# Substitutions in a minibinder against a Dyadobacter AraC-family regulator

The target is an AraC-family transcriptional regulator from Dyadobacter, or possibly one domain of it.

Target sequence: MINGDESPRYPPVRHDHRQIDDRKRASLLDVMETNYMYNLSLEEYARISNRSLATFKRQFKSLFYTTPGKWLMARRLDYALLMLRTTRKNINEITLECGFENSSHFSRVFKERFGTSPLNYRKSRRAAI

Starting binder: DDEFIEIANKYVREYVRTGDEKVLKELKEFLKENGYEDLFPVFQDMIRSFLGYRRLRRRRRRR

Computed backbone of the complex, before any changes:
Amino acid sequence: MINGDESPRYPPVRHDHRQIDDRKRASLLDVMETNYMYNLSLEEYARISNRSLATFKRQFKSLFYTTPGKWLMARRLDYALLMLRTTRKNINEITLECGFENSSHFSRVFKERFGTSPLNYRKSRRAAI
Amino acid sequence: DDEFIEIANKYVREYVRTGDEKVLKELKEFLKENGYEDLFPVFQDMIRSFLGYRRLRRRRRRR
Repeated sequence: MINGDESPRYPPVRHDHRQIDDRKRASLLDVMETNYMYNLSLEEYARISNRSLATFKRQFKSLFYTTPGKWLMARRLDYALLMLRTTRKNINEITLECGFENSSHFSRVFKERFGTSPLNYRKSRRAAI
Repeated sequence: DDEFIEIANKYVREYVRTGDEKVLKELKEFLKENGYEDLFPVFQDMIRSFLGYRRLRRRRRRR
């Protein structure tokens, strides 16, 4: 129980309750780690994790301190950068596989995150293929 | 090459679960062997994202 002071020195033993919370966190984390690269809806992630959408959103925010939508956007952009660097898929294919509506939107958010457009990033790395 | 990304992600998952620094070193070596050492910071960012819940709890000021 943290009351601002905190961190007590060392609590002696964890309640079984806390062990259960850690297992719930690990389960949600596992679902996200293994599935973030797929173009799934939040409803689908919730279903895979055996949670209602409302419970999924609430538990996600409490465990990751951000919304699932923001978290997934960032991970999908990371995945897109990996595909640009390591595959021959064209920009449109990558856009669709990462769940973006269209390449203009993808390019804008990609540039916002990485400082360069997907096309320019690939051009600077084209020797990789 | 989907297989490359899948293998790299397995290293990420293993590191996130164990905290074993040897796994992180192996990931870096795997990237280097495949000519993708420049991607290591991207994987570090992904790892940081998965570990964020722990860092946020530890990062809270000790007040």

All structures and outcomes here are computed predictions, and none has been checked by experiment.

## Round 1: L39Y/L56Y

What happens when two binder leucines, in helix 3 and the tail, become tyrosines?

Result: The pair is predicted to impair binding severely, and the starting design remains the parent. L39 lay against target L82 and R85, and L56 against target Y65. The variant cannot be placed reliably, so crowding by either ring is only a possibility.

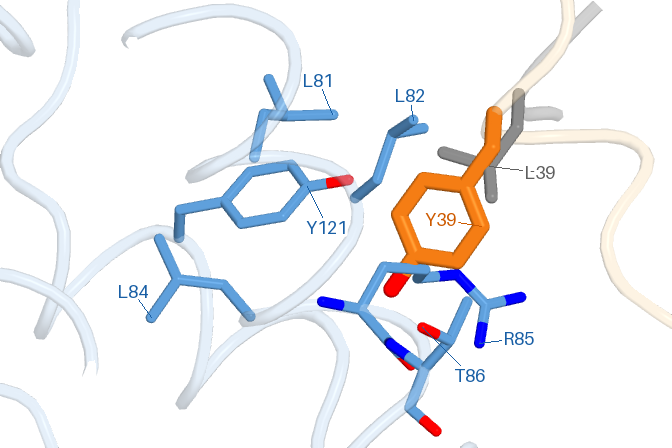
L39Y overlaid on the parent's pose near target L82 and R85, with the old side chain gray, the new one orange and target residues blue. Dashes in these pictures mark polar contacts in a single prediction; the description keeps to bonds found in a majority of the models.

## Round 2: N9M/S49G

How does the binder fare with methionine in helix 1 and glycine in helix 3?

Result: Predicted binding improves, making this the new parent. Position 9 only grazes target Y36 before and after. S49 hydrogen-bonded to target R75, whereas G49 bonds through its backbone to target W71. Losing the side chain may let the helix sit closer, though neither substitution is tested alone.

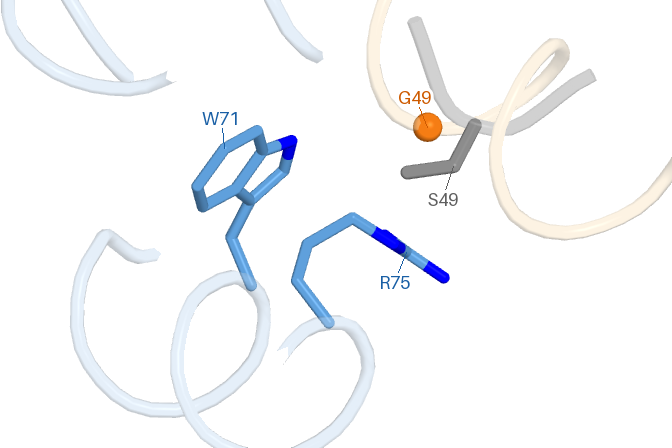
S49G beside target W71 and R75.

## Round 3: L39Y/V42A

What follows from enlarging one helix 3 side chain and shrinking another?

Result: Binding is predicted to be badly impaired, so the parent stays. No credible pose emerges. L39 and V42 both rested on target L82, with V42 also meeting target D78 and L81, so the pair may spoil a close hydrophobic fit.

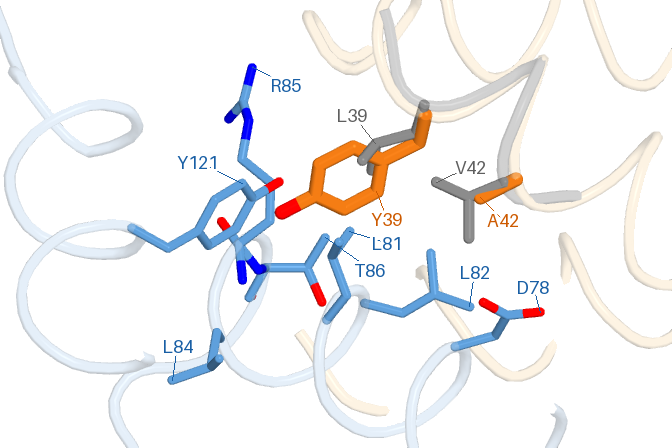
L39Y/V42A overlaid on the parent's pose near target D78, L81, L82 and R85.

## Round 4: D38Y/G49D

What if helix 3 loses an aspartate at 38 and gains one at 49?

Result: This is predicted to impair binding heavily and is dropped. The variant's position is uncertain. Tyrosine cannot reproduce the salt bridge from D38 to target R85, and aspartate may not fit where G49 approached target W71.

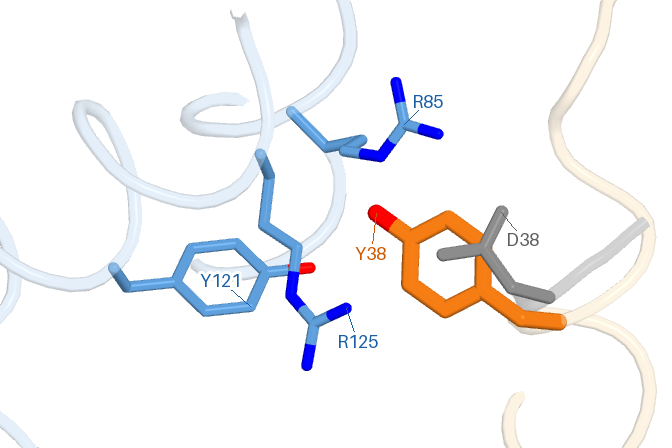
D38Y overlaid on the parent's pose near target R85, Y121 and R125.

## Round 5: R17K/R55K

Does exchanging arginine for lysine in helix 1 and the tail matter?

Result: Predicted binding is essentially unchanged, and the parent is kept. R17 only brushed target E33, while R55 and both lysines lack lasting target contacts. Preserving the charge at such peripheral sites probably disturbs little.

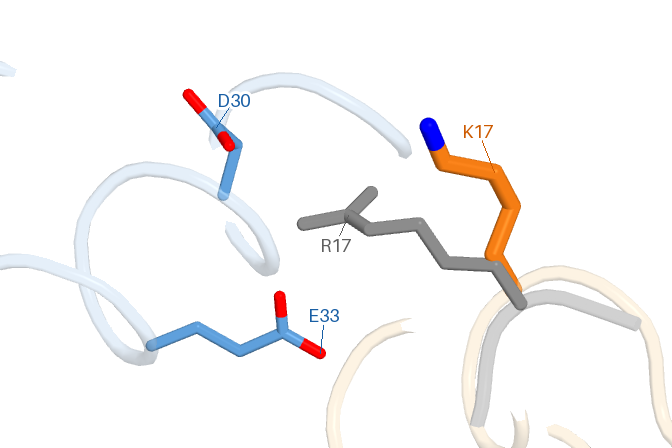
R17K near target D30 and E33.

## Round 6: D38W/V42E

How does helix 3 respond to tryptophan at 38 and glutamate at 42?

Result: The substitutions are predicted to impair binding greatly and are discarded. There is no dependable pose to inspect. In the parent's arrangement, W38 would forfeit the salt bridge to target R85, and E42 would put negative charge beside target D78, L81 and L82.

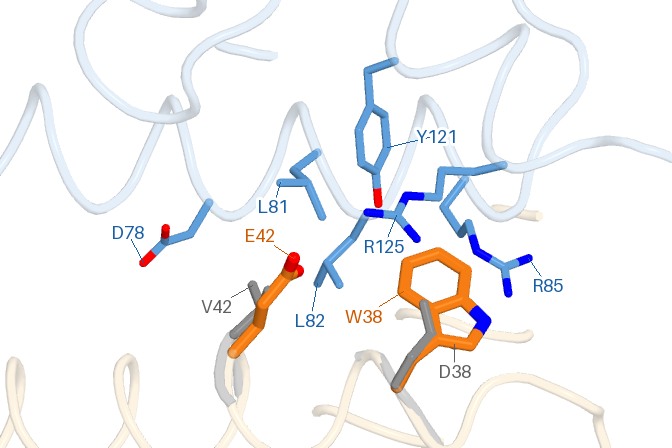
D38W/V42E overlaid on the parent's pose near target D78, L81, L82 and R85.

## Round 7: G35H/F50K

What comes of histidine in the loop before helix 3 and lysine at 50?

Result: Predicted binding is impaired, and the parent stands. F50 nestled among target L29, E33, Y36, W71 and R75. K50 keeps L29, forms a salt bridge with target E33 and hydrogen-bonds through backbone to target R25, but leaves the aromatic residues, which may outweigh those gains. H35 also loses the backbone hydrogen bond from G35 to target R85.

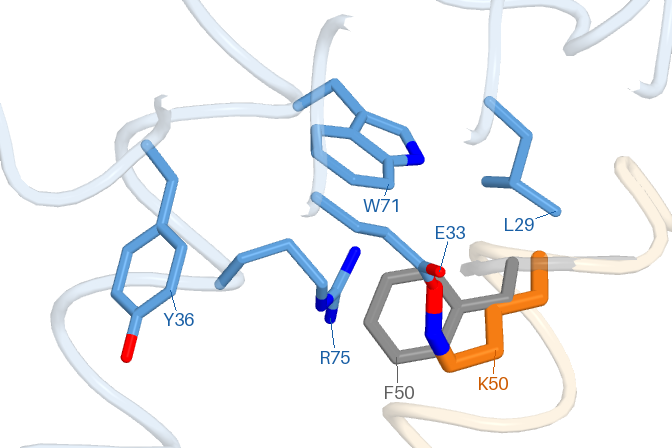
F50K among target L29, E33, Y36, W71 and R75.

## Round 8: F4R/Y53V

What is the effect of replacing aromatic residues in helix 1 and the tail?

Result: The pair is predicted to impair binding and is set aside. F4 leaned on target T86, while R4 finds no steady partner. Y53 hydrogen-bonded to target D22 and the L63 backbone and lay against target R25, L63 and Y65. The shorter valine retains only Y65, so lost contact at either site could be responsible.

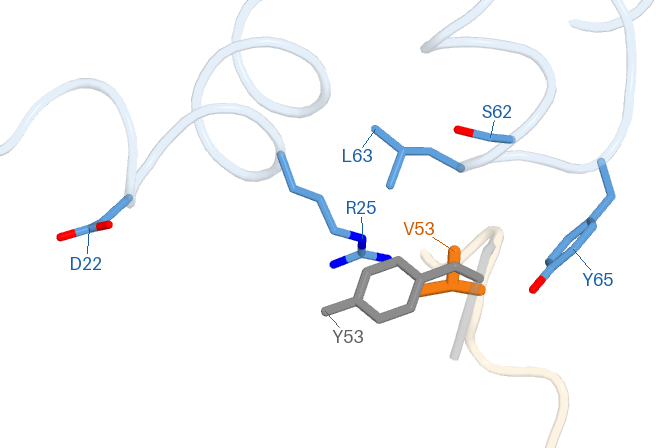
Y53V near target D22, R25, L63 and Y65.

## Round 9: Y36H/G52A

How do histidine at the start of helix 3 and alanine just beyond its end perform?

Result: A large impairment of binding is predicted, so neither is kept. Binder Y36 rested against target R85 and T86. H36 keeps T86 but trades packing on R85 for a hydrogen bond, and the G35 bond to R85 disappears. A52 gains contact with target F64 while binder Y53 leaves target Y65, so both regions are unsettled.

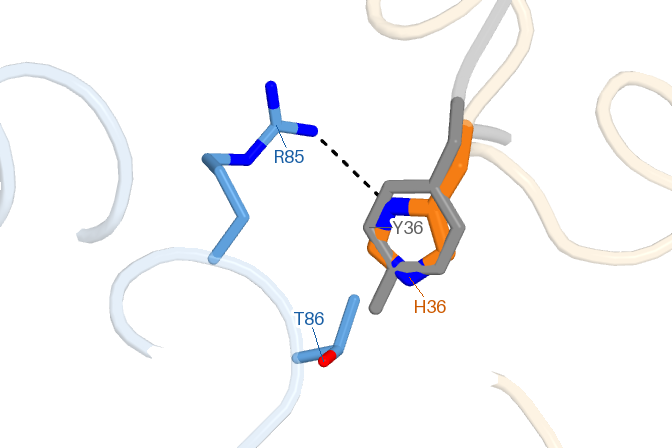
Y36H beside target R85 and T86.

## Round 10: Y36E/G49S

What if position 36 becomes acidic and serine returns to 49?

Result: Binding is predicted to be sharply impaired, leaving the parent in place. E36 forms salt bridges with target R85 and R125, but G35 loses its bond to R85 and V42 leaves target D78. S49 bonds to target R75 in place of the G49 bond to target W71. The new charge pairs apparently cannot make up for these changes.

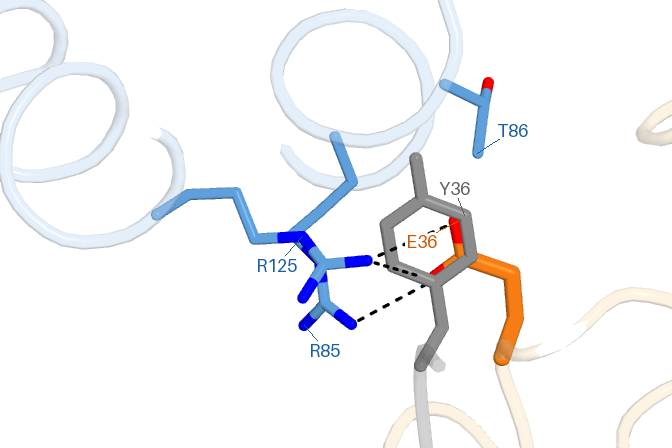
Y36E near target R85, T86 and R125.

## Round 11: Y36L/D45Y

What do leucine at 36 and tyrosine midway along helix 3 bring?

Result: They are predicted to impair binding markedly and are not adopted. L36 still meets target R85 but loses target T86. D45 sat near the like-charged target D78 while forming a salt bridge with target R113. Y45 removes both interactions and hardly reaches target R75 or D78, so it seems to offer little in return.

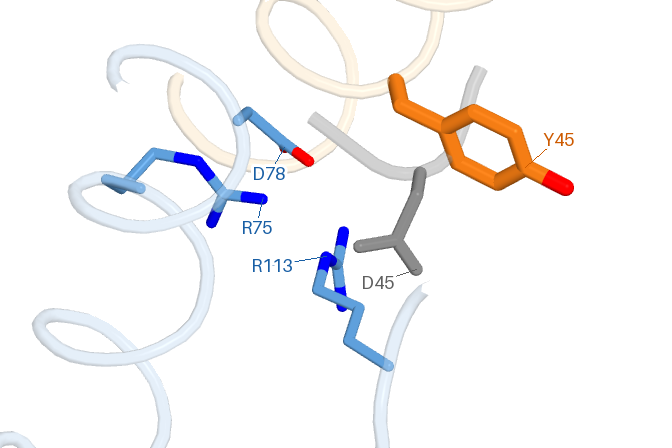
D45Y near target R75, D78 and R113.

## Round 12: L39A/L51V

What happens when two helix 3 leucines are shortened?

Result: This is predicted to impair binding severely, and the parent is retained. No trustworthy pose is found. L51 had no stable target contact, so suspicion falls on A39, which is probably too short to cover target L82 and R85.

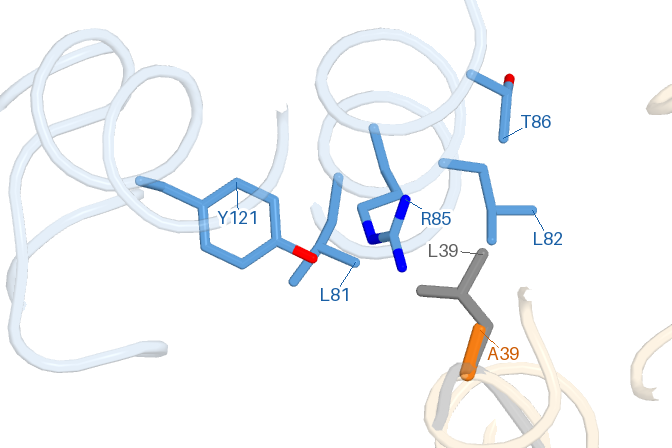
L39A overlaid on the parent's pose near target L81, L82 and R85.

## Round 13: I5L/L24Y

How does the design fare with leucine in helix 1 and tyrosine in helix 2?

Result: The pair is predicted to improve binding and is carried forward. L5 covers the same hydrophobic patch as I5, target Y79, L82 and M83. Position 24 has no regular target contact with either residue, and G35 loses its bond to target R85. The contacts do not explain the gain.

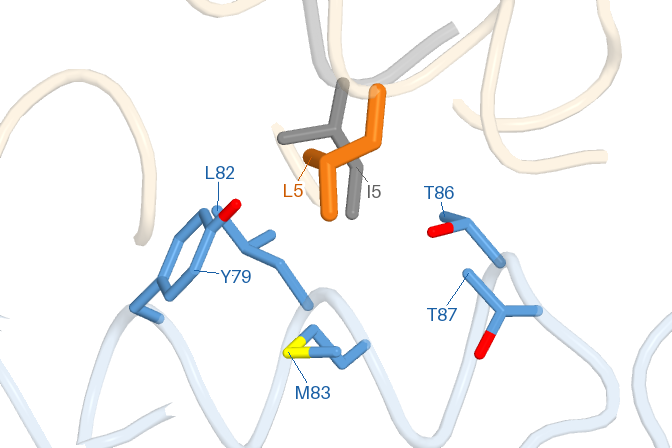
I5L beside target Y79, L82 and M83.

## Round 14: V16I/F50W

What follows from larger hydrophobic residues in helices 1 and 3?

Result: Predicted binding is greatly impaired, so the round 13 parent stays. W50 keeps target E33, Y36, W71 and R75 but exchanges target L29 for M32. I16 loses the faint contacts of V16 with target L29 and E33. The larger ring may fit less well, though the contacts change little for so large a drop.

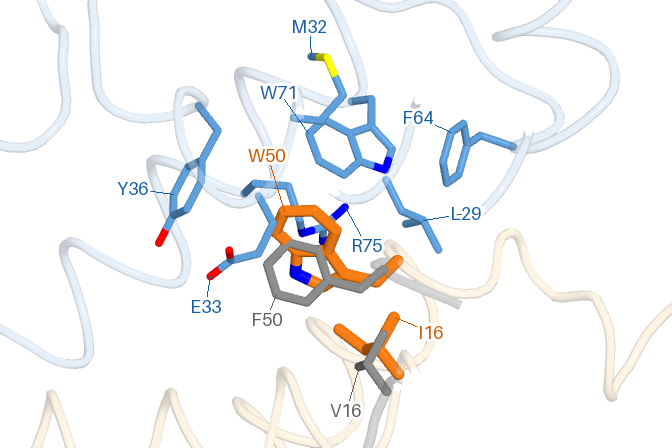
V16I/F50W near target L29, M32, E33, Y36 and W71.

## Round 15: Y36R/D45N

How does helix 3 do with an added positive charge and one fewer negative charge?

Result: These are predicted to impair binding and are left behind. R36 hydrogen-bonds to the backbone of target R85 but brings like charges together and loses the tyrosine's packing. N45 gives up this parent's salt bridges to target R75 and R113. L39 also leaves target L82, suggesting a looser helix 3 fit.

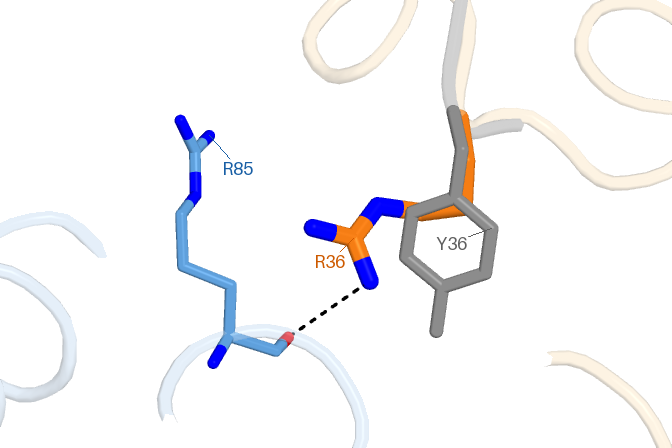
Y36R beside target R85, with the old binder overlaid on the new pose.

## Round 16: F4L/L5F

What if neighbouring phenylalanine and leucine in helix 1 trade places?

Result: The swap is predicted to impair binding substantially and is not retained. L4 loses the contact F4 made with target T86, and F5 keeps target Y79 and L82 but loses M83. Despite contacts gained elsewhere, each site appears to need a particular shape as well as hydrophobicity.

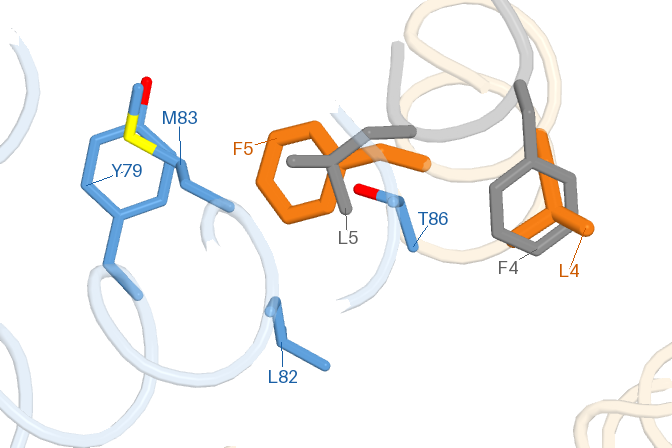
F4L/L5F near target Y79, L82, M83 and T86.

## Round 17: L39F/R54A

What results from phenylalanine in helix 3 and alanine in the tail?

Result: Once more, binding is predicted to be severely impaired, and the parent holds. The variant has no reliable pose. R54 lacked a steady target partner, which points toward F39. Every replacement of L39 has ended this way, suggesting a tight fit against target L82 and R85, although each came with another substitution.

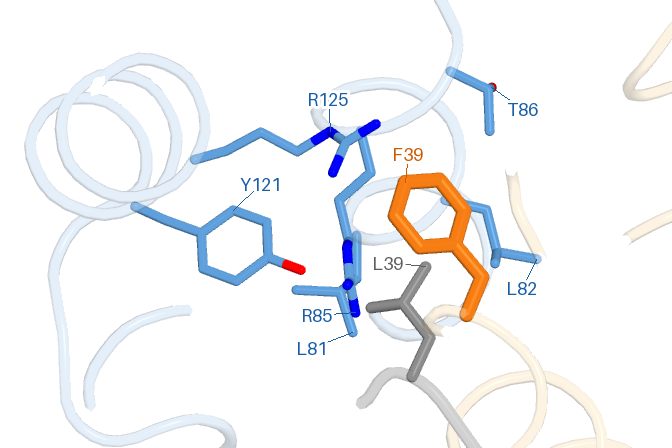
L39F overlaid on the parent's pose near target L81, L82, R85 and Y121.

## Round 18: D45R/R54P

What happens with a charge reversal in helix 3 and proline in the tail?

Result: Binding is predicted to improve, and both substitutions are kept. R45 lies against target D78 and forms a salt bridge where D45 faced a like charge. It gives up the bridges to target R75 and R113 and now sits near the positive R113. Unlike R54, P54 rests on target Y65. The pose also shifts, bringing binder E21 and Y24 to target S7, with Y24 bonding to the target E6 backbone. Any of these could contribute.

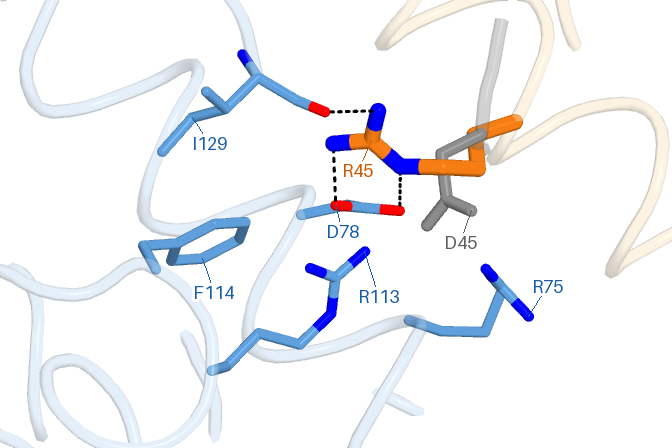
D45R near target R75, D78 and R113.

## The final design

The round 18 design is the best overall and is predicted to bind far better than the start. It carries I5L/N9M/L24Y/D45R/S49G/R54P.

Final binder: DDEFLEIAMKYVREYVRTGDEKVYKELKEFLKENGYEDLFPVFQRMIRGFLGYPRLRRRRRRR

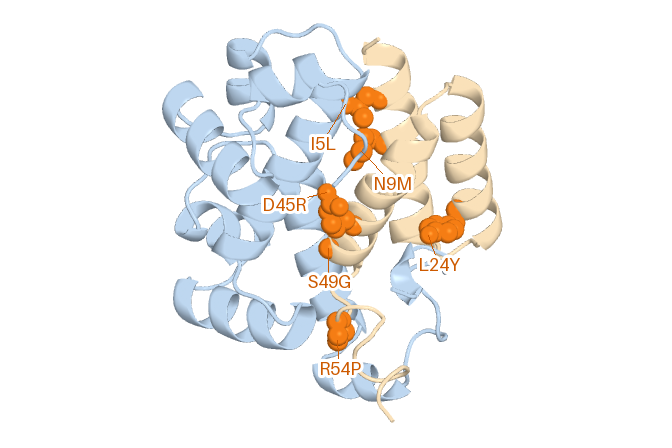
The final complex, with the target pale blue, the binder pale orange and side chains that differ from the start as orange spheres.

## What the target wants from a binder

The predictions favor closely fitted hydrophobic side chains around target L82: leucine at binder positions 5 and 39, valine at 42 and phenylalanine at 43. They favor aromatic residues at binder 4 and 36 against target T86, and phenylalanine at 50 among target Y36, W71 and R75. Beside it, glycine at 49 offers its backbone to target W71.

Among charged contacts, they favor binder D38 opposite target R85 and, together with P54, R45 opposite target D78. In the final pose, binder Y15, E21, Y24, I47, R48 and L51 also engage the target's N-terminal loop, though these contacts were not probed.

The predictions argue against resizing binder L39, adding charge at 42, replacing Y36 or F50, and shortening Y53. New salt bridges did not rescue variants that lost aromatic packing. Since all substitutions came in pairs, these preferences for individual positions remain inferences.